Biochemist: The target is the bacterial phage gp6-like head-tail connector protein: MMYTIEQARNILRVDGSDNDEQITALVSAIPDYLTETTGYKAKDGVFSPVALTAGRFILWQWYYGENSDVDKVQRVIDCLLKALPAERAVNES

The starting binder is an antibody Fv, numbered sequentially along each chain: VH: QVQLVQSGAEVKKPGSSVKVSCKASGGSFKYLQTNWVRQAPGQGLEWMGGIFLVIDKTNYAQKFQGRVTITADKSTSTAYMELSSLRSEDTAVYYCARPPQGIFGSRYDMGVWGQGTTVTVSS VL: QSVLTQPPSASGTPGQRVTISCSGSSSISDDSYFNWYQQLPGTAPKLLIYDDDDRPSGVPDRFSGSKSGTSASLAISGLQSEDEADYYCAASDYSLREAVFGGGIKLTVL

Folding the sequences together gives this model.
Amino acid sequence: MMYTIEQARNILRVDGSDNDEQITALVSAIPDYLTETTGYKAKDGVFSPVALTAGRFILWQWYYGENSDVDKVQRVIDCLLKALPAERAVNES
Amino acid sequence: QVQLVQSGAEVKKPGSSVKVSCKASGGSFKYLQTNWVRQAPGQGLEWMGGIFLVIDKTNYAQKFQGRVTITADKSTSTAYMELSSLRSEDTAVYYCARPPQGIFGSRYDMGVWGQGTTVTVSS
Amino acid sequence: QSVLTQPPSASGTPGQRVTISCSGSSSISDDSYFNWYQQLPGTAPKLLIYDDDDRPSGVPDRFSGSKSGTSASLAISGLQSEDEADYYCAASDYSLREAVFGGGIKLTVL
């Protein structure tokens, strides 16, 4: 997984395990979402710093939805996602 | 390559409802938004709404709020658009569309389109 | 009033460059993303330009997009007879949670 459940709880500022099923489902979807939207794939299961940063904002936006500042978060996500294709090209031999 | 195949043409009476299906094949269904767009004869394109299944989020254009319902069935990779209280001005071709795979863009980038479904509303 | 305004028609001759405009109303944010669609008669629309100025694979580089504030332009260089079509601009903004289309413009190649 891109993040452990403990890391994901810390990202979301969530205490306890009551939401673990939802959080795990969202975290598990992020790698495929990155691939479908940008073509990015982690090399040997290792996510780049840009991908990890994008994933944190994506997780936040998906979890909190209408209770987040959706415009600002989405613009940050868009900026990071634009960087992934260039980073992918550098990482491929 | 993802393909979107829509249900067949329909003829409806005013006041009834229509439900159009859009089946995705050959690609990811749940990670990209499915959009619905219509075009009345001789008229321009109108975005009706879309569904993003990762977070079960549906958005509707204000014009159709209250008359349109967009749903999906992940097990069959099929999205649905239902328009109620039909009027003659709802006569149009209805399209489903979604972003292309592997290219950055918003949920609203409509790079892959279904063939269209003609709905005729006549009294 | 329309959120996106396009002239109803334009024309050009083969080999020339034409520019098709799209004007956003005050409700269009400076952060909006503009797309362009081509529609040939009897067919579904085709995405020509996304994210203001990017081309999908398979779209010739003689199609180019640009954005200035809340307005967008599509330029077609080396105009060809098969470019005769309807062209739509579209804008999306996550604050609106919508996409909107312009009214479309019929391009005739003389």

Where does it sit?

Structural biologist: On a mostly helical surface. The heavy chain covers target D32, Y33, E36, T37 and W62 and reaches D78, L81 and K82, while the light chain faces the charged stretch from target D71 to K82. All the structures and binding effects discussed here are predicted, not measured.

Biochemist: What happens with heavy G102→D and light S95→Y?

Structural biologist: That design ranks worse than the start. Heavy G102 in CDR-H3 makes a backbone hydrogen bond to target E36, and light S95 makes one to target D71. Both replacements merely graze the target, and the bonds from heavy F104 to target T37 and light Y33 to target D78 also disappear.

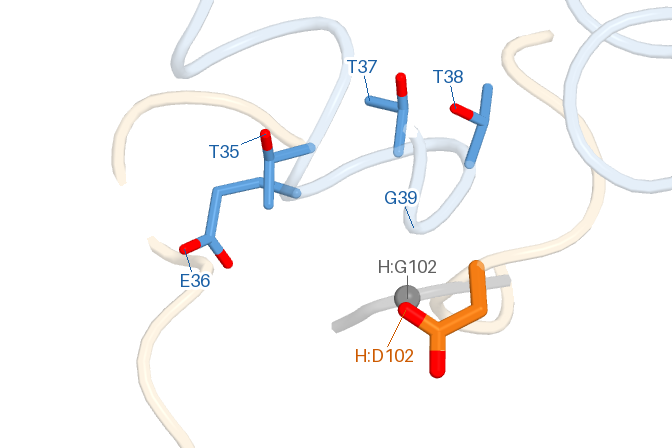
Heavy G102→D beside target E36, T37 and T38, with the old side chain gray, the new one orange and target residues blue. The close-ups each come from a single predicted structure, whose polar contacts are dashed; the text goes by what most predictions agree on, which may be fewer bonds.

Biochemist: And heavy F104→Y with heavy R107→Y?

Structural biologist: It scores above the start, and both mutations carry forward. Heavy Y104 keeps phenylalanine's backbone bond to target T37 and its packing against D78, L81 and K82. Where heavy R107 only brushes the target, Y107 hydrogen-bonds to target Q61 and W62. Those bonds may help, though neither mutation is tested alone.

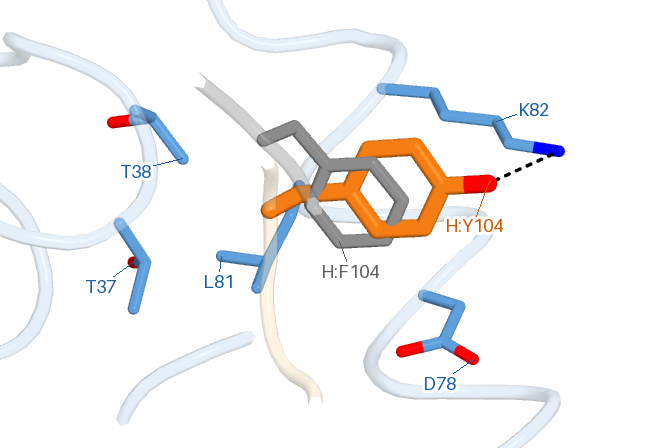
Heavy F104→Y among target T37, D78, L81 and K82.

Biochemist: What about heavy I103→R and heavy Y104→F?

Structural biologist: It ranks about level with the best design so far, which stays. Both positions keep their backbone bonds to target T37, which need no particular side chain. Elsewhere, gains and losses may cancel: light R97 gains a salt bridge to target E66, for example, while heavy F52 leaves target Y33.

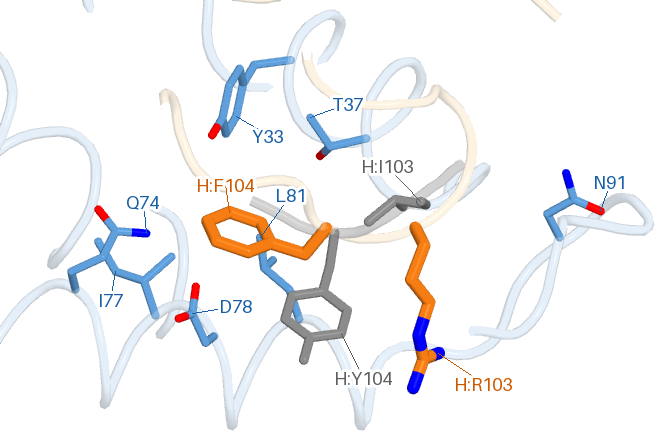
Heavy I103→R and Y104→F near target Y33, T37 and L81.

Biochemist: Suppose heavy Y104→F comes with light D31→Y.

Structural biologist: Predicted binding is essentially unchanged, and neither is kept. Heavy F104 reproduces the tyrosine's contacts. Light Y31 rests on target D71 as the aspartate does, adding contact with target K72 and a backbone bond to R75, without evident benefit.

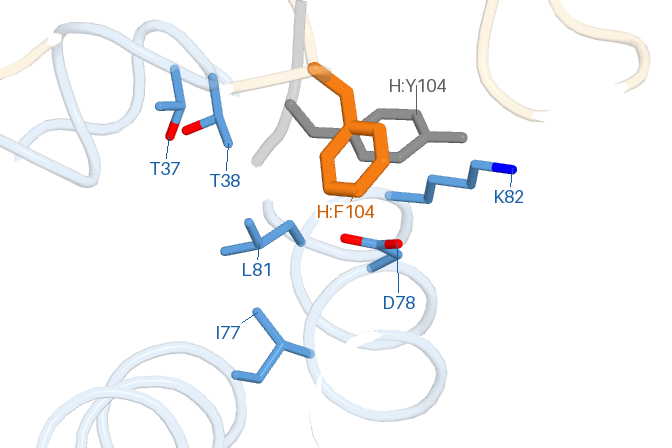
Heavy Y104→F against target T37, D78, L81 and K82.

Biochemist: And heavy Y104→F with heavy Y108→L?

Structural biologist: That scores far below the best design so far. Heavy F104 loses its packing against target D78, and heavy Y107 its bond to target Q61. Neither residue at heavy 108 steadily touches the target. Since F104 is tolerated in other pairings, I suspect Y108 supports the shape of CDR-H3.

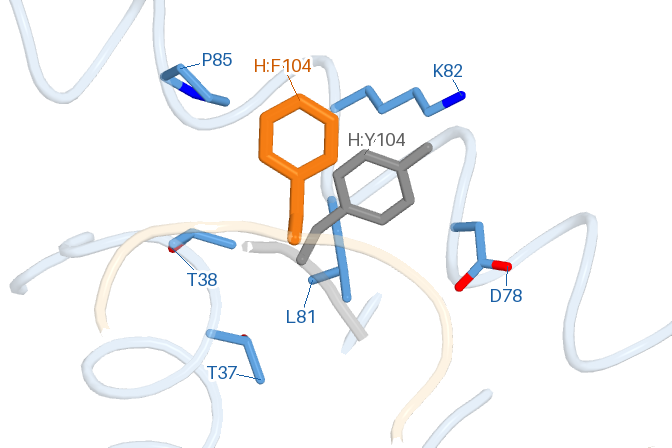
Heavy Y104→F with target T37, D78, L81 and K82.

Biochemist: How do light D54→S and light Y94→R fare?

Structural biologist: The ranking hardly moves, so neither is adopted. Light S54 gives up a salt bridge to target K82, and light R94 keeps the contact with target Q74 but loses D71. The contacts don't explain why this costs so little.

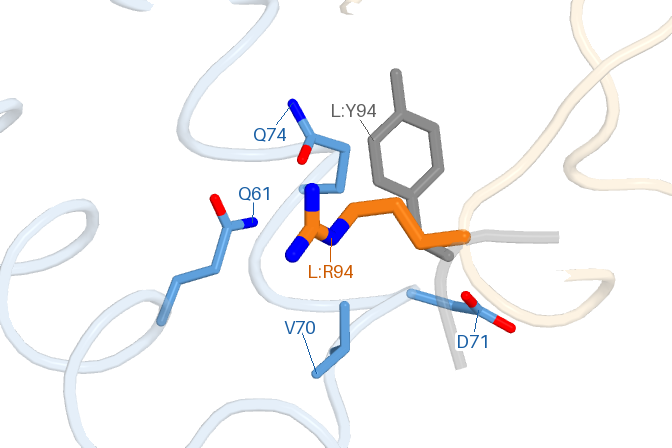
Light Y94→R near target V70, D71 and Q74.

Biochemist: What of heavy Y31→H and heavy G102→T?

Structural biologist: They are predicted to diminish binding sharply. Heavy Y31 in CDR-H1 lies across target A29, D32, Y33 and E36 and hydrogen-bonds to D32. The smaller histidine reaches only D32 and E36, bonding to the latter. Heavy T102 keeps its backbone bond, but heavy Q101 and Y107 lose their bonds to target E36 and Q61, respectively. Reduced ring coverage or a less flexible loop could be responsible.

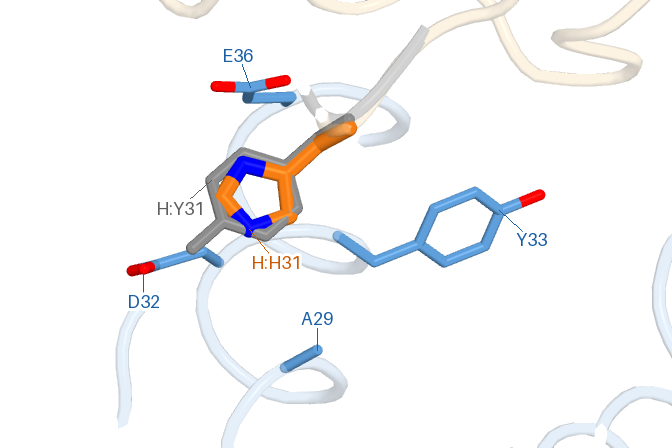
Heavy Y31→H against target A29, D32, Y33 and E36.

Biochemist: And heavy L32→F with heavy V54→Y?

Structural biologist: This ranks better and becomes the best design so far. Heavy F32 extends leucine's contact with target E36 to T37, and heavy Y54 in CDR-H2 adds target A29 to valine's contact with W62. The binder shifts, bringing light Y33 and D51 against target K82. The broader packing may outweigh the lost bonds from heavy Y31 to target D32 and heavy Y104 to target T37.

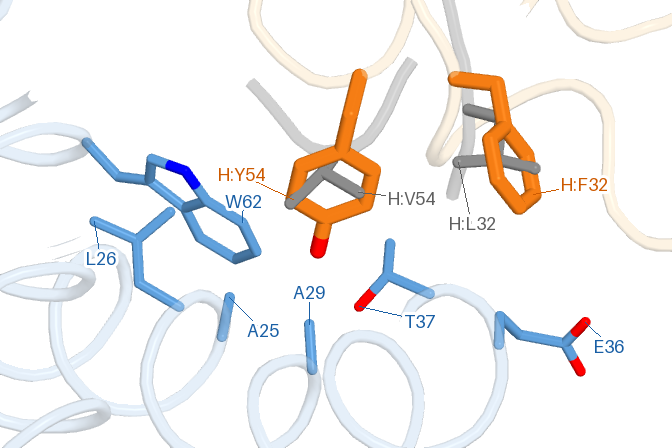
Heavy L32→F and V54→Y near target A29, E36, T37 and W62.

Biochemist: What follows from heavy Y54→V and light D31→W?

Structural biologist: The pair is predicted to boost binding, and both are kept. Heavy V54 gives up target A29 but holds W62. Light W31 trades a salt bridge with target R75 for a backbone bond. The benefit may be indirect: heavy Y31 and Y107 regain bonds to target D32 and W62, and heavy K57 forms a salt bridge with target E66.

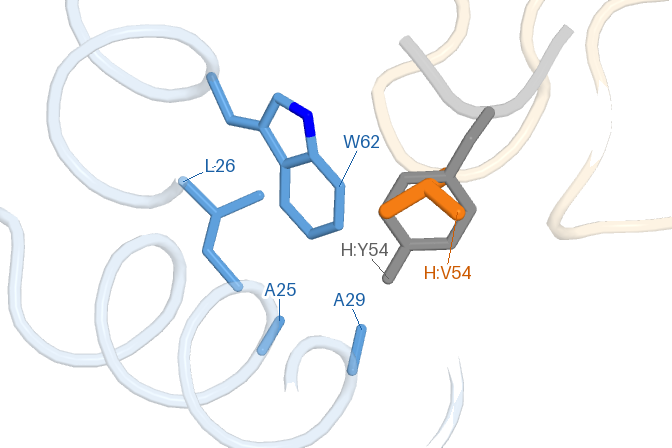
Heavy Y54→V beside target A29 and W62.

Biochemist: How about heavy F32→W and light Y94→F?

Structural biologist: It ranks far worse than the best design so far. Heavy W32 keeps target E36 but loses T37. Light Y94 in CDR-L3 lies along target D71, Q74 and R75 and hydrogen-bonds to D78, whereas phenylalanine only skims Q74. The missing hydroxyl may anchor that ring, and tryptophan may be too bulky.

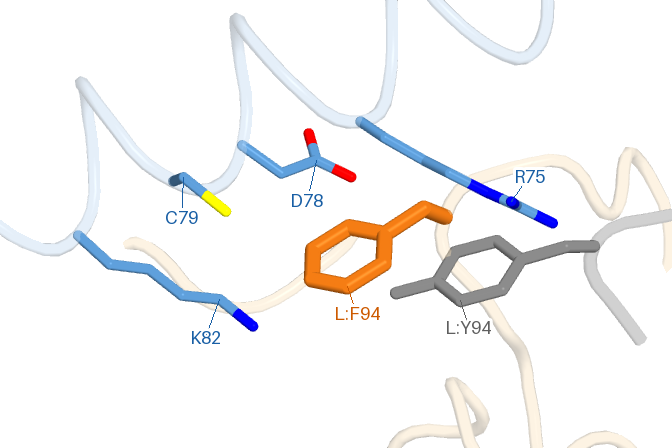
Light Y94→F near target R75, D78 and K82, with the old binder overlaid on the new pose.

Biochemist: And heavy Y107→E with light W31→D?

Structural biologist: The design scores far below the best design so far. Heavy E107 loses tyrosine's bonds to target Q61 and W62, while light D31 retains the backbone bond to target R75. Both add negative charge facing a site rich in acidic residues, which might contribute.

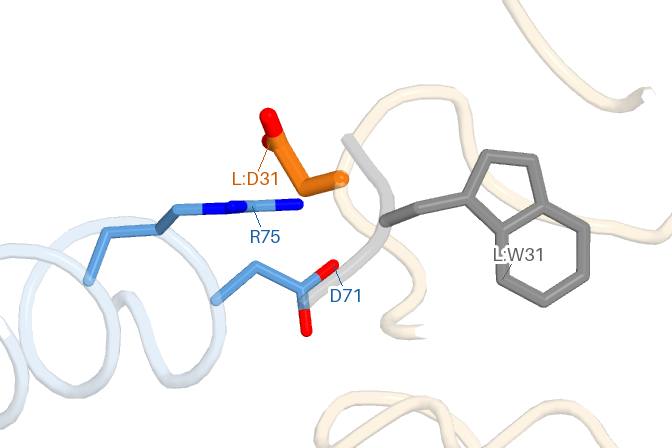
Light W31→D beside target D71 and R75.

Biochemist: What do light Y33→E and light Y94→V do?

Structural biologist: They are predicted to diminish binding greatly. Light Y33 rests against target D78 and K82, while glutamate puts a like charge beside D78, probably repelling it. Light V94 retains only target D71, losing the bond to D78. Heavy Y31 and Y107 lose their hydrogen bonds too.

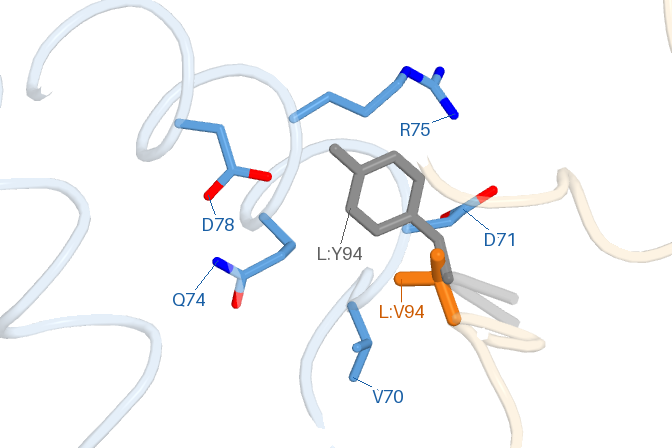
Light Y94→V among target D71, Q74, R75 and D78.

Biochemist: And heavy S28→I with heavy Y107→E?

Structural biologist: That ranks worse than the best design so far. Heavy I28 touches target E36 just as serine does. Heavy E107 exchanges the bonds to target Q61 and W62 for a glancing contact with Q74, and heavy Y31 loses its bond to target D32, apparently without enough compensation.

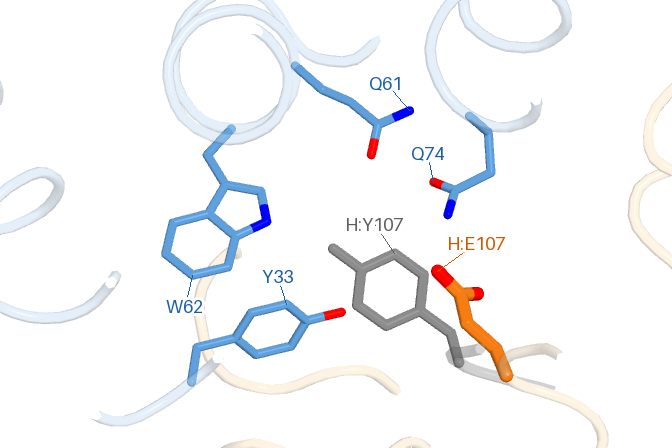
Heavy Y107→E near target Q61, W62 and Q74.

Biochemist: What about heavy Y31→A and light Y33→N?

Structural biologist: It scores below the best design so far. Heavy A31 keeps target Y33 but loses D32 and E36. Light N33 loses target D78 and scarcely reaches K82. The binder shifts and heavy Y107's hydrogen bonds break, suggesting that one or both of the removed rings help seat it.

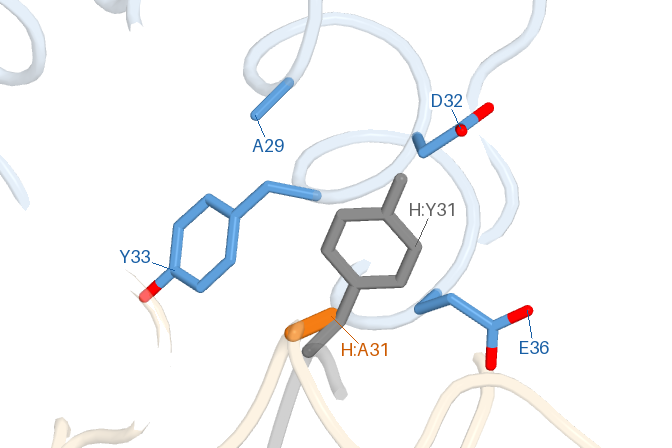
Heavy Y31→A against target D32, Y33 and E36.

Biochemist: How does a design with heavy T58→I, G105→L and Y107→E plus light D93→A fare?

Structural biologist: It ranks better, and all four mutations carry forward. Heavy 58 and light 93 have no stable target contact before or after. Heavy L105 grazes target K82 where glycine grazes T37, and heavy E107 again forfeits the bonds to target Q61 and W62. Heavy Y104 gains a backbone bond to target K82, but other links vanish, including heavy K57's salt bridge. The contacts don't readily explain the gain, and the effect of E107 may depend on its surroundings.

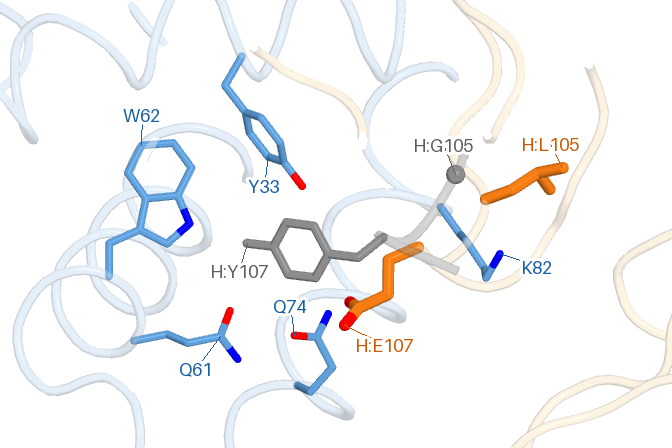
Heavy Y107→E and G105→L near target Q61, W62, Q74 and K82.

Biochemist: And heavy Y31→I with heavy Y104→Q?

Structural biologist: That ranks far worse than the best design so far. Heavy I31 still covers target D32, Y33 and E36. Heavy Y104 lies against target T38, D78, L81 and K82 and bonds to T37, D78 and K82, whereas glutamine only brushes T37, and the binder shifts. Losing that ring is the likelier cause, though it isn't isolated.

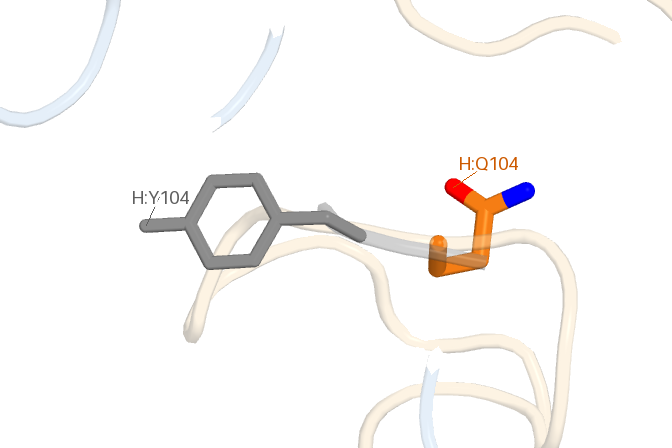
Heavy Y104→Q, with the old binder overlaid on the new pose and no target residue close enough to draw.

Biochemist: Which design is best overall?

Structural biologist: The one carrying heavy L32→F, T58→I, F104→Y, G105→L and R107→E, with light D31→W and D93→A. It ranks far better than the start, with a confidently predicted interface: VH: QVQLVQSGAEVKKPGSSVKVSCKASGGSFKYFQTNWVRQAPGQGLEWMGGIFLVIDKINYAQKFQGRVTITADKSTSTAYMELSSLRSEDTAVYYCARPPQGIYLSEYDMGVWGQGTTVTVSS VL: QSVLTQPPSASGTPGQRVTISCSGSSSISDWSYFNWYQQLPGTAPKLLIYDDDDRPSGVPDRFSGSKSGTSASLAISGLQSEDEADYYCAASAYSLREAVFGGGIKLTVL

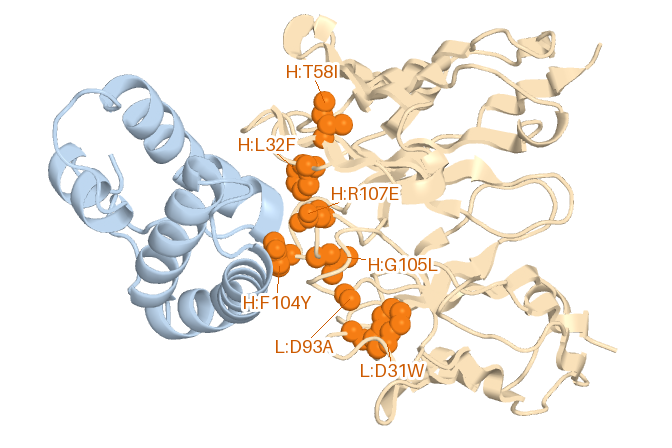
The final complex, with the target pale blue, the binder pale orange and side chains that differ from the start as orange spheres.

Biochemist: So what does this target want from a binder?

Structural biologist: The predictions favor aromatic rings laid along its helices: tyrosine or phenylalanine at heavy 104 against target L81 and its neighbors, tyrosine at heavy 31 and phenylalanine at heavy 32 over target D32 to T37, and tyrosines at light 33 and 94 near target K82 and D78. Hydrophobic heavy F52, V54 and I55 cover target W62, while the backbone of heavy 102 to 104 bonds to target E36 and T37, preferably with glycine at 102. Heavy 107 can be tyrosine or, in some settings, glutamate.

Because the mutations come in groups, individual preferences remain inferences. The predictions generally disfavor shrinking those rings, although a design with light R94 holds level. They also argue against tryptophan at heavy 32, leucine at heavy 108, and an acidic residue at light 33 beside target D78.